Engineer: The target is subunit F of a V-type ATP synthase from Actinomycetes, and the binder is a nanobody.

Target sequence: MSRHGVVVALGEEERVQGFALAGVRVVPAQDGTSVLEAWRELAPDAVVVILTRKAAQALGTRVRDSAALTVVLPR

Starting nanobody: QVQLQESGGGLVQAGGSLRLSCAASGSISSFDLMGWYRQAPGKQREFVAISIGGKTGYAGSVKGRFTISRDNAKNTVYLQMNSLEPEDTAVYYCNVFVRGVVYWGQGTQVTVSA

Co-folded model of the target and the binder:
């Protein structure tokens, strides 16, 4: 019904909080456990997931399992 | 400081095409998120298209009809809108995210008549 794509930013709050003002859904996660939990609960309508470097490291090859486009922030 | 100027909106018949432009003052290089959002009267602003890190993504409702592209020499992002439908009627906004700061354009009205 309300299936419009969303852009998600996942990672350390200080790195991702500013994306909220750009219309991005921010999911703060400060450590690997929190990143993995957020990833498992990722909205099925996410079309782009922006990851901090630490979040990407915690996910490892799991990023290949998502249909969403993943992009890792530089630094 | 980045300033954004949208252009290209207007009135078009269903099935028609429009090309929106968003020109940025200053450098918006590969680390920049550039996006298009839209807001119809009485509705929440919704995602349309995104360009970041050489990749593009689209909302399901516009995929296959809309194309986002960039001209880095002109610091400009485009939204090519084909096969327009009345449901695409909205104010279209571009934004960028640069070094932790979000900048929005003023919006450009797109009206699609049946």
């Amino acid at each position: 019904m309300s299936r419009h794509g969303v852009v998600v930013a996942l990672g350390e709050e200080e790195r991702v909080q500013g994306f909220a003002l750009a219309g991005v859904r921010v999911v703060p996660a400060q450590d690997g456990t929190s990143v993995l939990e957020a990833w498992r609960e990722l909205a099925p309508d996410a079309v782009v997931v922006i990851l901090t470097r630490k979040a990407a490291q915690a996910l490892g090859t799991r990023v290949r399992d998502s249909a969403a486009l993943t992009v890792v922030l530089p630094r | 400081q980045v300033q954004l100027q949208e252009s290209g909106g207007g009135l078009v018949q269903a099935g028609g095409s429009l090309r929106l432009s968003c020109a940025a003052s200053g450098s918006i290089s590969s680390f920049d998120l550039m996006g298009w959002y839209r807001q119809a009267p009485g509705k929440q602003r919704e995602f349309v298209a995104i360009s970041i890190g050489g990749k593009t993504g689209y909302a399901g409702s516009v995929k296959g009809r809309f194309t986002i592209s960039r001209d880095n020499a002109k610091n400009t992002v485009y939204l090519q809108m084909n096969s327009l439908e009345p449901e695409d009627t909205a104010v279209y906004y571009c934004n960028v995210f640069v070094r932790g700061v979000v900048y929005w354009g003023q919006g450009t009205q797109v009206t699609v008549s049946a």

Where is the site?

Analyst: It is a largely hydrophobic surface, spanning the target's helix around F19, L21 and A22 and strands bearing V7, V48, L69 and V71. Structures and binding changes alike come from a computer model, not from measurement. Numbering is sequential along each chain, with no antibody scheme.

Engineer: What happens with G to A at position 53, G to N at position 100 and V to A at position 102?

Analyst: The mutant scores above the start and becomes the working design. A53 in CDR2 now grazes the target's V71 and V72. In CDR3, N100 brushes target G18, A102 keeps valine's contacts with L21 and A22, and F97 also reaches A22. No single mutation can take the credit.

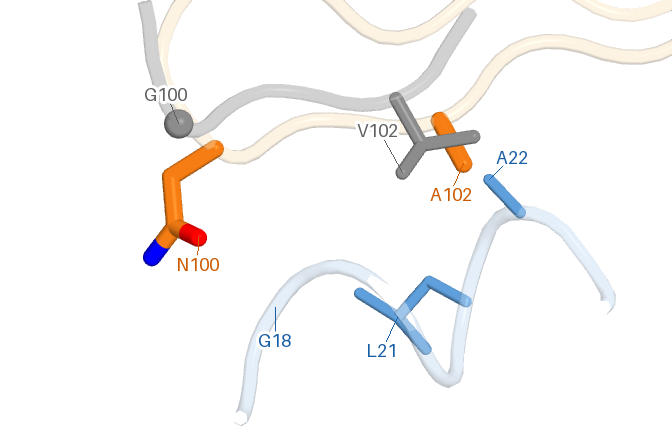
V to A at position 102 and G to N at position 100 beside G18, L21 and A22, with old side chains gray, new ones orange and the target blue. Throughout, dashed lines are the polar contacts of just the one model drawn; a bond that most other predictions lack is treated as absent in the text.

Engineer: And I to Y at position 52, G to V at position 57 and F to S at position 97?

Analyst: That is predicted to be strongly deleterious, with no reliable pose. I52 rests on the target's I50 and V71, G57 skims V48 and L69, and F97 covers the helix. Serine probably leaves that surface bare, though any of the changes could matter.

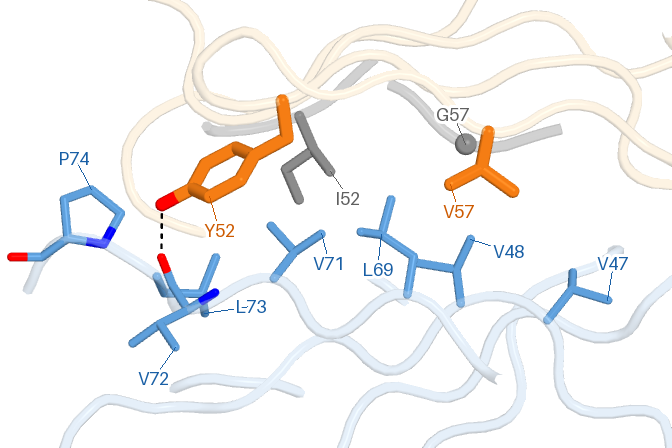
I to Y at position 52 and G to V at position 57 near target V48, L69 and V71.

Engineer: What about G to K at position 57 with R to D at position 99?

Analyst: It scores far below the working design, and the model cannot place it confidently. G57 lies close to the target's strands, while R99 in CDR3 has no stable contact. That does not explain the drop.

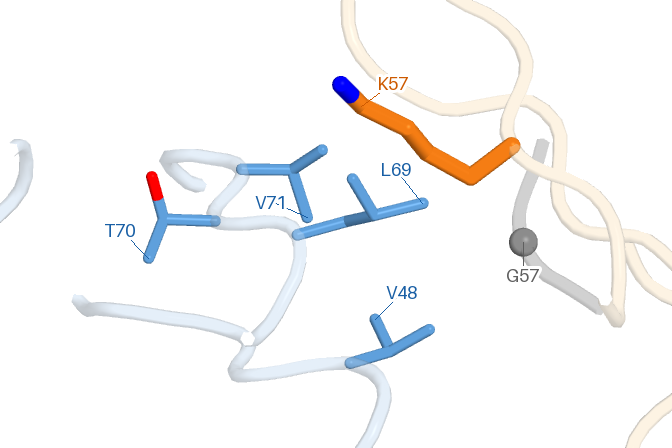
G to K at position 57 by target V48, L69 and V71.

Engineer: Take K to R at position 55, Y to E at position 58 and A to V at position 102.

Analyst: These are predicted to be neutral, so none is kept. R55 in CDR2 retains lysine's contact with target V71, adding L69 and a hydrogen bond to the T70 backbone. Position 58 still grazes V47, and 102 still meets L21 and A22.

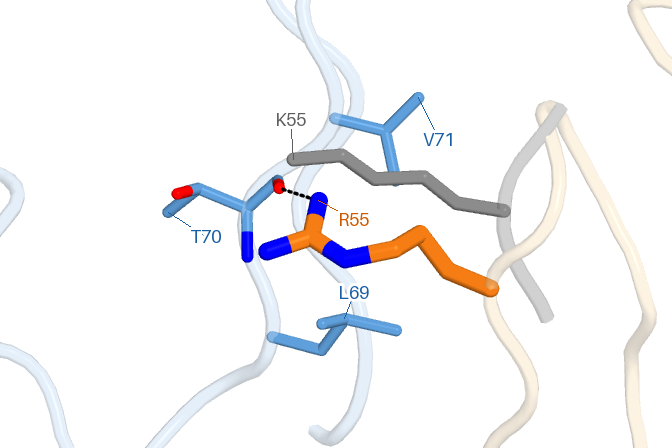
K to R at position 55 with target L69, T70 and V71.

Engineer: How about F to G at position 31 and R to D at position 99?

Analyst: The pair is expected to enhance affinity and joins the working design. Neither position holds a steady target contact before or after, so any benefit is probably indirect, perhaps through loop shape or charge.

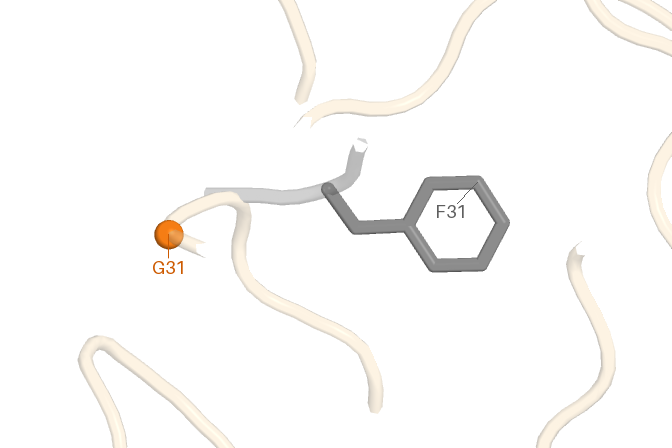
F to G at position 31, with the old binder overlaid on the new pose and no target residue close enough to draw.

Engineer: Now I to L at position 50 and F to L at position 97?

Analyst: The mutant scores about level, and the working design stays. Like their predecessors, L50 in CDR2 lies against target V7 and V48, and L97 against G18, F19 and A22, so the swaps preserve hydrophobic cover. The binder's I52 also reaches F19, and N100 hydrogen-bonds to the E14 and G18 backbones, without a net gain.

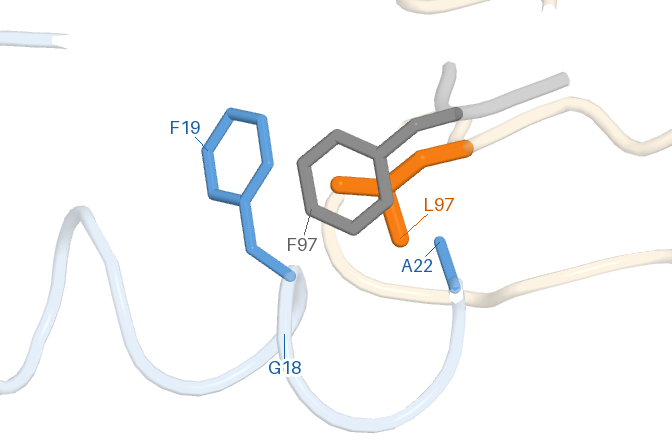
F to L at position 97 against target G18, F19 and A22.

Engineer: And L to V at position 33 with F to L at position 97?

Analyst: This is expected to reduce affinity. L33 in CDR1 sits on target F19, which the shorter valine hardly reaches. L97 now contacts only F19, and the binder's Y37 loses its hydrogen bond to the G23 backbone. Since L97 is tolerated alongside L50, valine is the likelier cause.

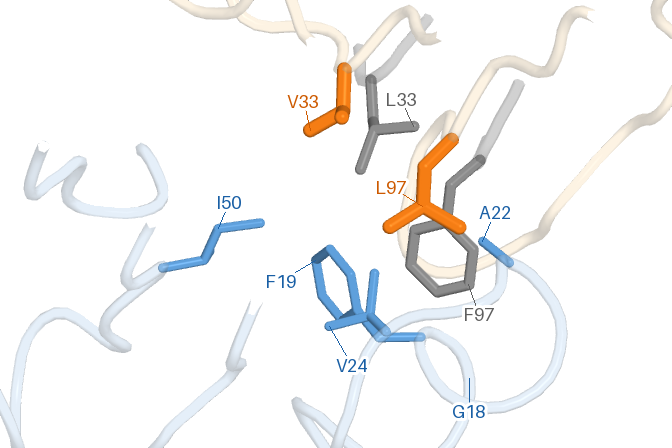
F to L at position 97 and L to V at position 33 around target F19 and A22.

Engineer: What of A to Y at position 53 and N to H at position 100?

Analyst: No real change is predicted, and neither is adopted. Tyrosine turns a glancing contact into packing against target V71, L73 and P74, while histidine gives up asparagine's light touch on E14, R15 and G18. The effects may cancel, or both may be small.

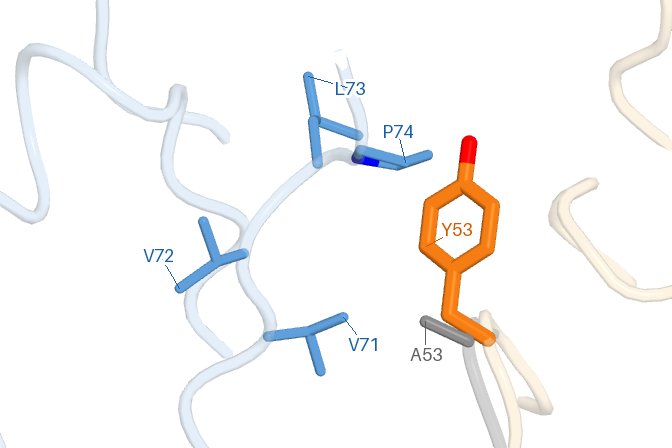
A to Y at position 53 beside target V71, L73 and P74.

Engineer: Consider I to L at position 52, Y to N at position 58 and A to R at position 59.

Analyst: Predicted affinity falls sharply, and no dependable pose emerges. In the working design, I52 meets target I50 and V71, Y58 brushes V47, and A59 nestles against H4. Arginine may be too large there, but the mutations cannot be separated.

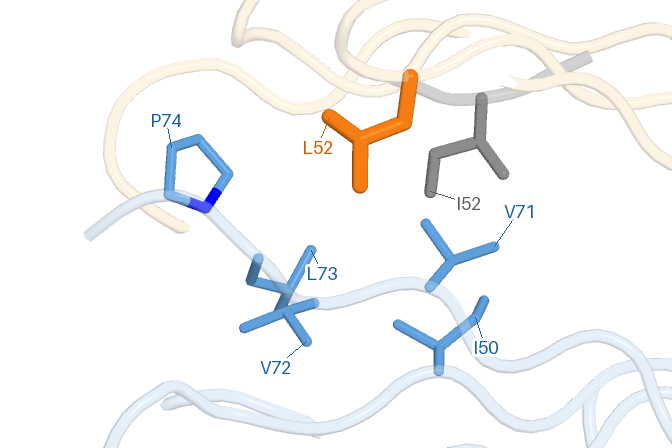
I to L at position 52 near target I50 and V71.

Engineer: Then A to L at position 59, F to I at position 97 and A to V at position 102?

Analyst: That scores far below the working design. L59 leaves target H4 and only grazes G5, I97 keeps just F19, and V102 retains L21 and A22. The binder's Y37 and K55 lose their hydrogen bonds, and I52 loses target I50, suggesting that the whole nanobody shifts.

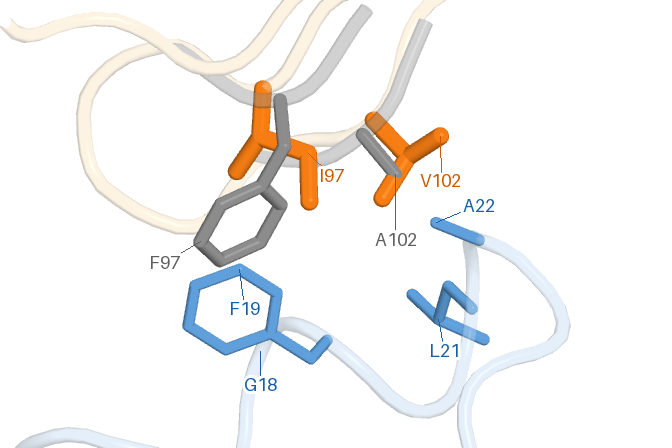
F to I at position 97 and A to V at position 102 by target F19, L21 and A22.

Engineer: What about A to K at position 53, G to N at position 57 and Y to W at position 58?

Analyst: The set is predicted to be highly deleterious, leaving the pose uncertain. All the original residues touch the target only lightly, near V71, V48 and V47 respectively, so lost contacts do not account for it.

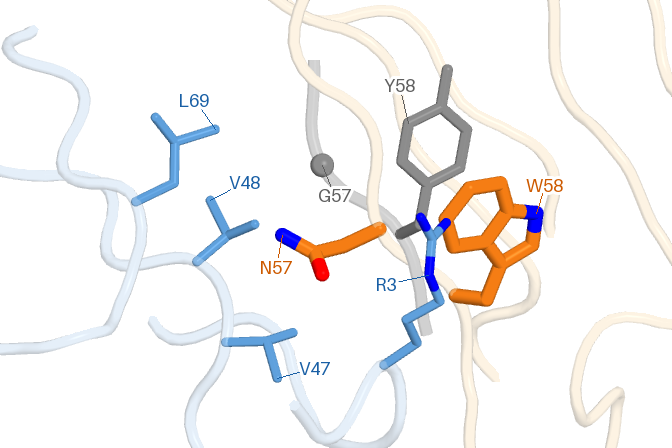
G to N at position 57 and Y to W at position 58 near target V47, V48 and L69.

Engineer: And L to F at position 33 with A to L at position 102?

Analyst: A large loss of affinity is expected, with no trustworthy pose. L33 and A102 already press on the target's helix, at F19 and at L21 and A22, so bigger side chains may crowd it.

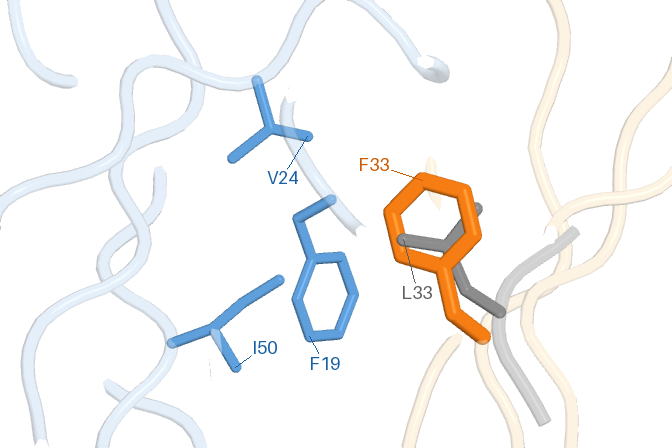
L to F at position 33 near target F19, V24 and I50.

Engineer: How do Y to E at position 58 and V to A at position 101 fare?

Analyst: They are predicted to be beneficial and are carried forward. Position 58 still skims target V47, and 101 stays out of contact. In the framework, S61 gains target H4 while F47 loses target V47. These shifts give no clear explanation.

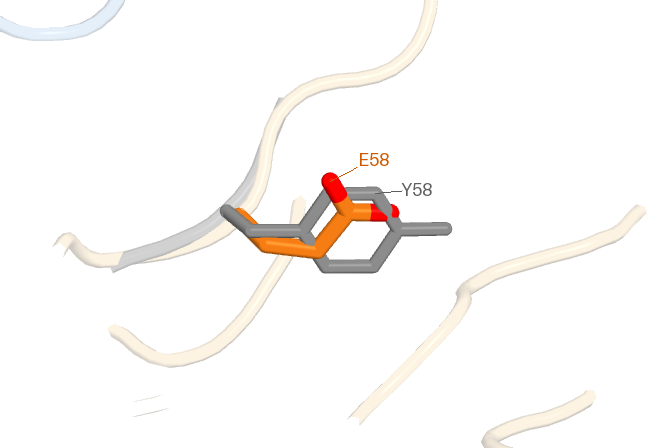
Y to E at position 58, with no target residue near enough to draw.

Engineer: Take K to R at position 55 with A to L at position 102.

Analyst: It scores far lower, without a credible pose. K55 currently lies along target L69 and V71 and bonds to the T70 backbone. Arginine can do the same, as seen earlier, so suspicion falls on leucine crowding L21 and A22.

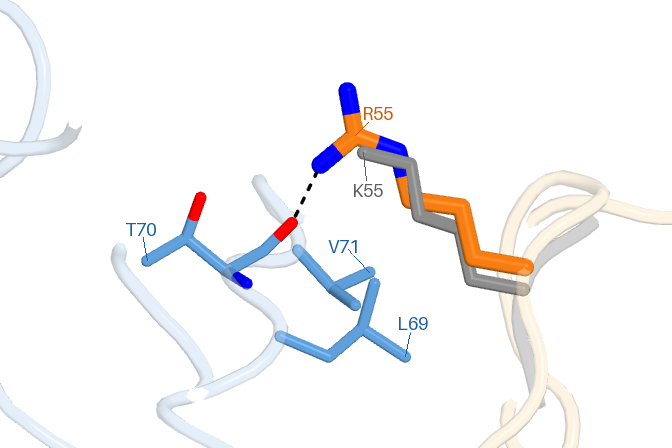
K to R at position 55 alongside target L69, T70 and V71.

Engineer: What about G to K at position 57 and F to Y at position 97?

Analyst: This mutant scores above the working design and replaces it. K57 packs against target V48 and L69, which glycine only skimmed. Y97 keeps phenylalanine's contacts and adds a hydrogen bond to the F19 backbone. The binder's F47 regains target V47, while its I50 loses V48. K57 also appears in an earlier low-scoring mutant, so its effect may depend on context.

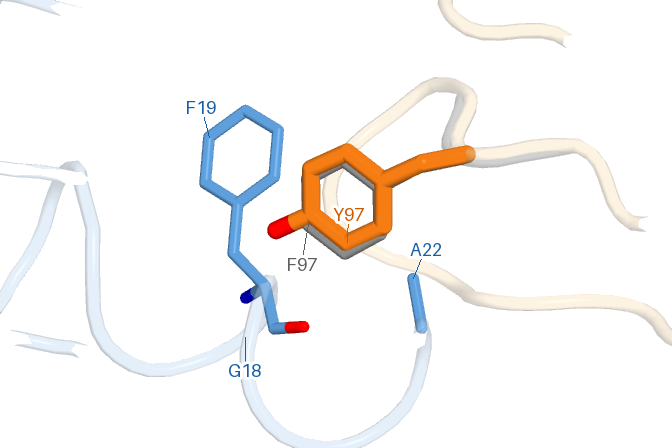
F to Y at position 97 against target G18, F19 and A22.

Engineer: And L to D at position 33 with A to L at position 102?

Analyst: That is predicted to be severely deleterious, and no pose is convincing. Aspartate would put a charge against the target's hydrophobic F19. Leucine, replacing alanine against L21 and A22, again accompanies a steep drop, though it is never tested alone.

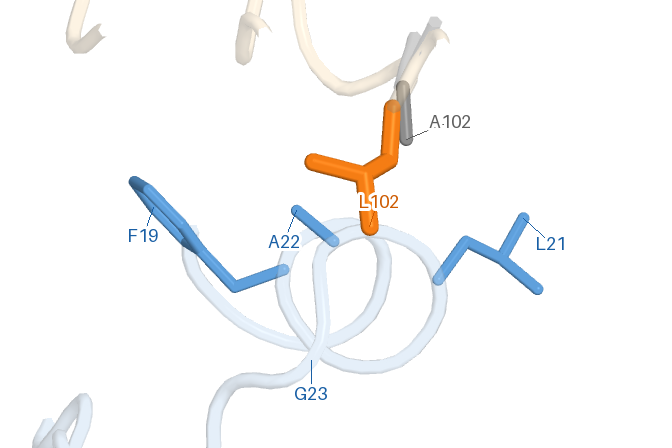
A to L at position 102, overlaid on the earlier design's pose, near target L21 and A22.

Engineer: Now L to F at position 33 and K to F at position 57?

Analyst: They are expected to reduce affinity greatly. F33 extends from target F19 to V24 and I50, F57 adds V71 to V48 and L69, and the binder's Y37 gains a bond to the A22 backbone. Yet K55 loses L69 and its T70 bond, and F47 loses V47. The rings may displace their neighbors.

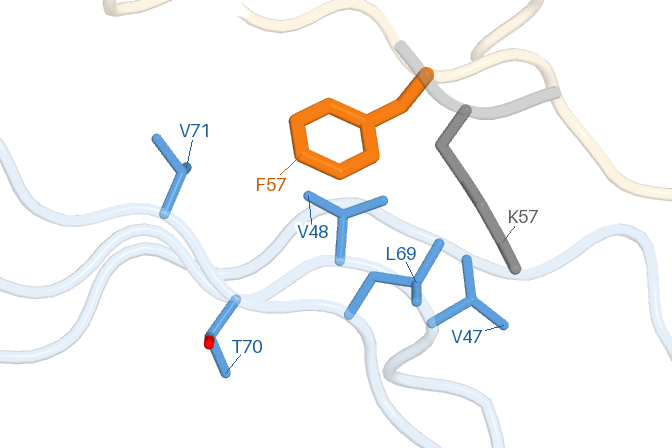
K to F at position 57 among target V48, L69 and V71.

Engineer: What about K to R at position 55 and Y to R at position 97?

Analyst: The score falls far below the working design, and the pose is unresolved. R55 alters the contact with target L69, T70 and V71, but has been tolerated before. More likely, a charged R97 poorly replaces the ring covering G18, F19 and A22.

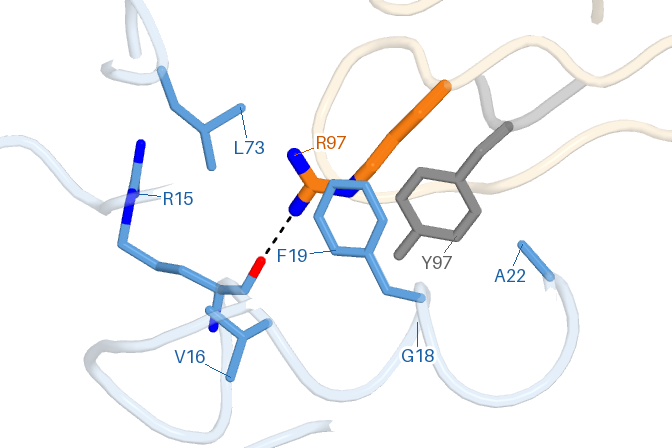
Y to R at position 97 near target G18, F19 and A22.

Engineer: Which design is best overall?

Analyst: The working design that gains K57 and Y97. It scores far above the start, with a confidently predicted interface.

Final sequence: QVQLQESGGGLVQAGGSLRLSCAASGSISSGDLMGWYRQAPGKQREFVAISIAGKTKEAGSVKGRFTISRDNAKNTVYLQMNSLEPEDTAVYYCNVYVDNAAYWGQGTQVTVSA

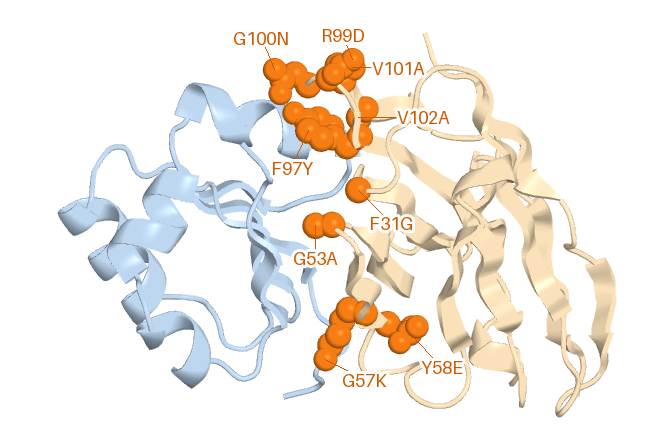
The final complex, target pale blue and binder pale orange, with side chains that differ from the start as orange spheres.

Engineer: So what does this target want?

Analyst: On its helix, the predictions favor leucine at binder position 33, a ring at 97, preferably a hydrogen-bonding tyrosine, and a small residue at 102. Y37, N95 and W104 bond to the target backbone from L21 to G23. Across its strands, they favor hydrophobic F47, I50 and I52, with long lysine chains at 55 and 57. A small A59 lets the binder's G60 and S61 lie close to target H4, where they form hydrogen bonds.

The predictions disfavor resizing or charging position 33, serine or arginine at 97, leucine at 102 and bulk at 59. Because every mutant combines mutations, these preferences remain inferences.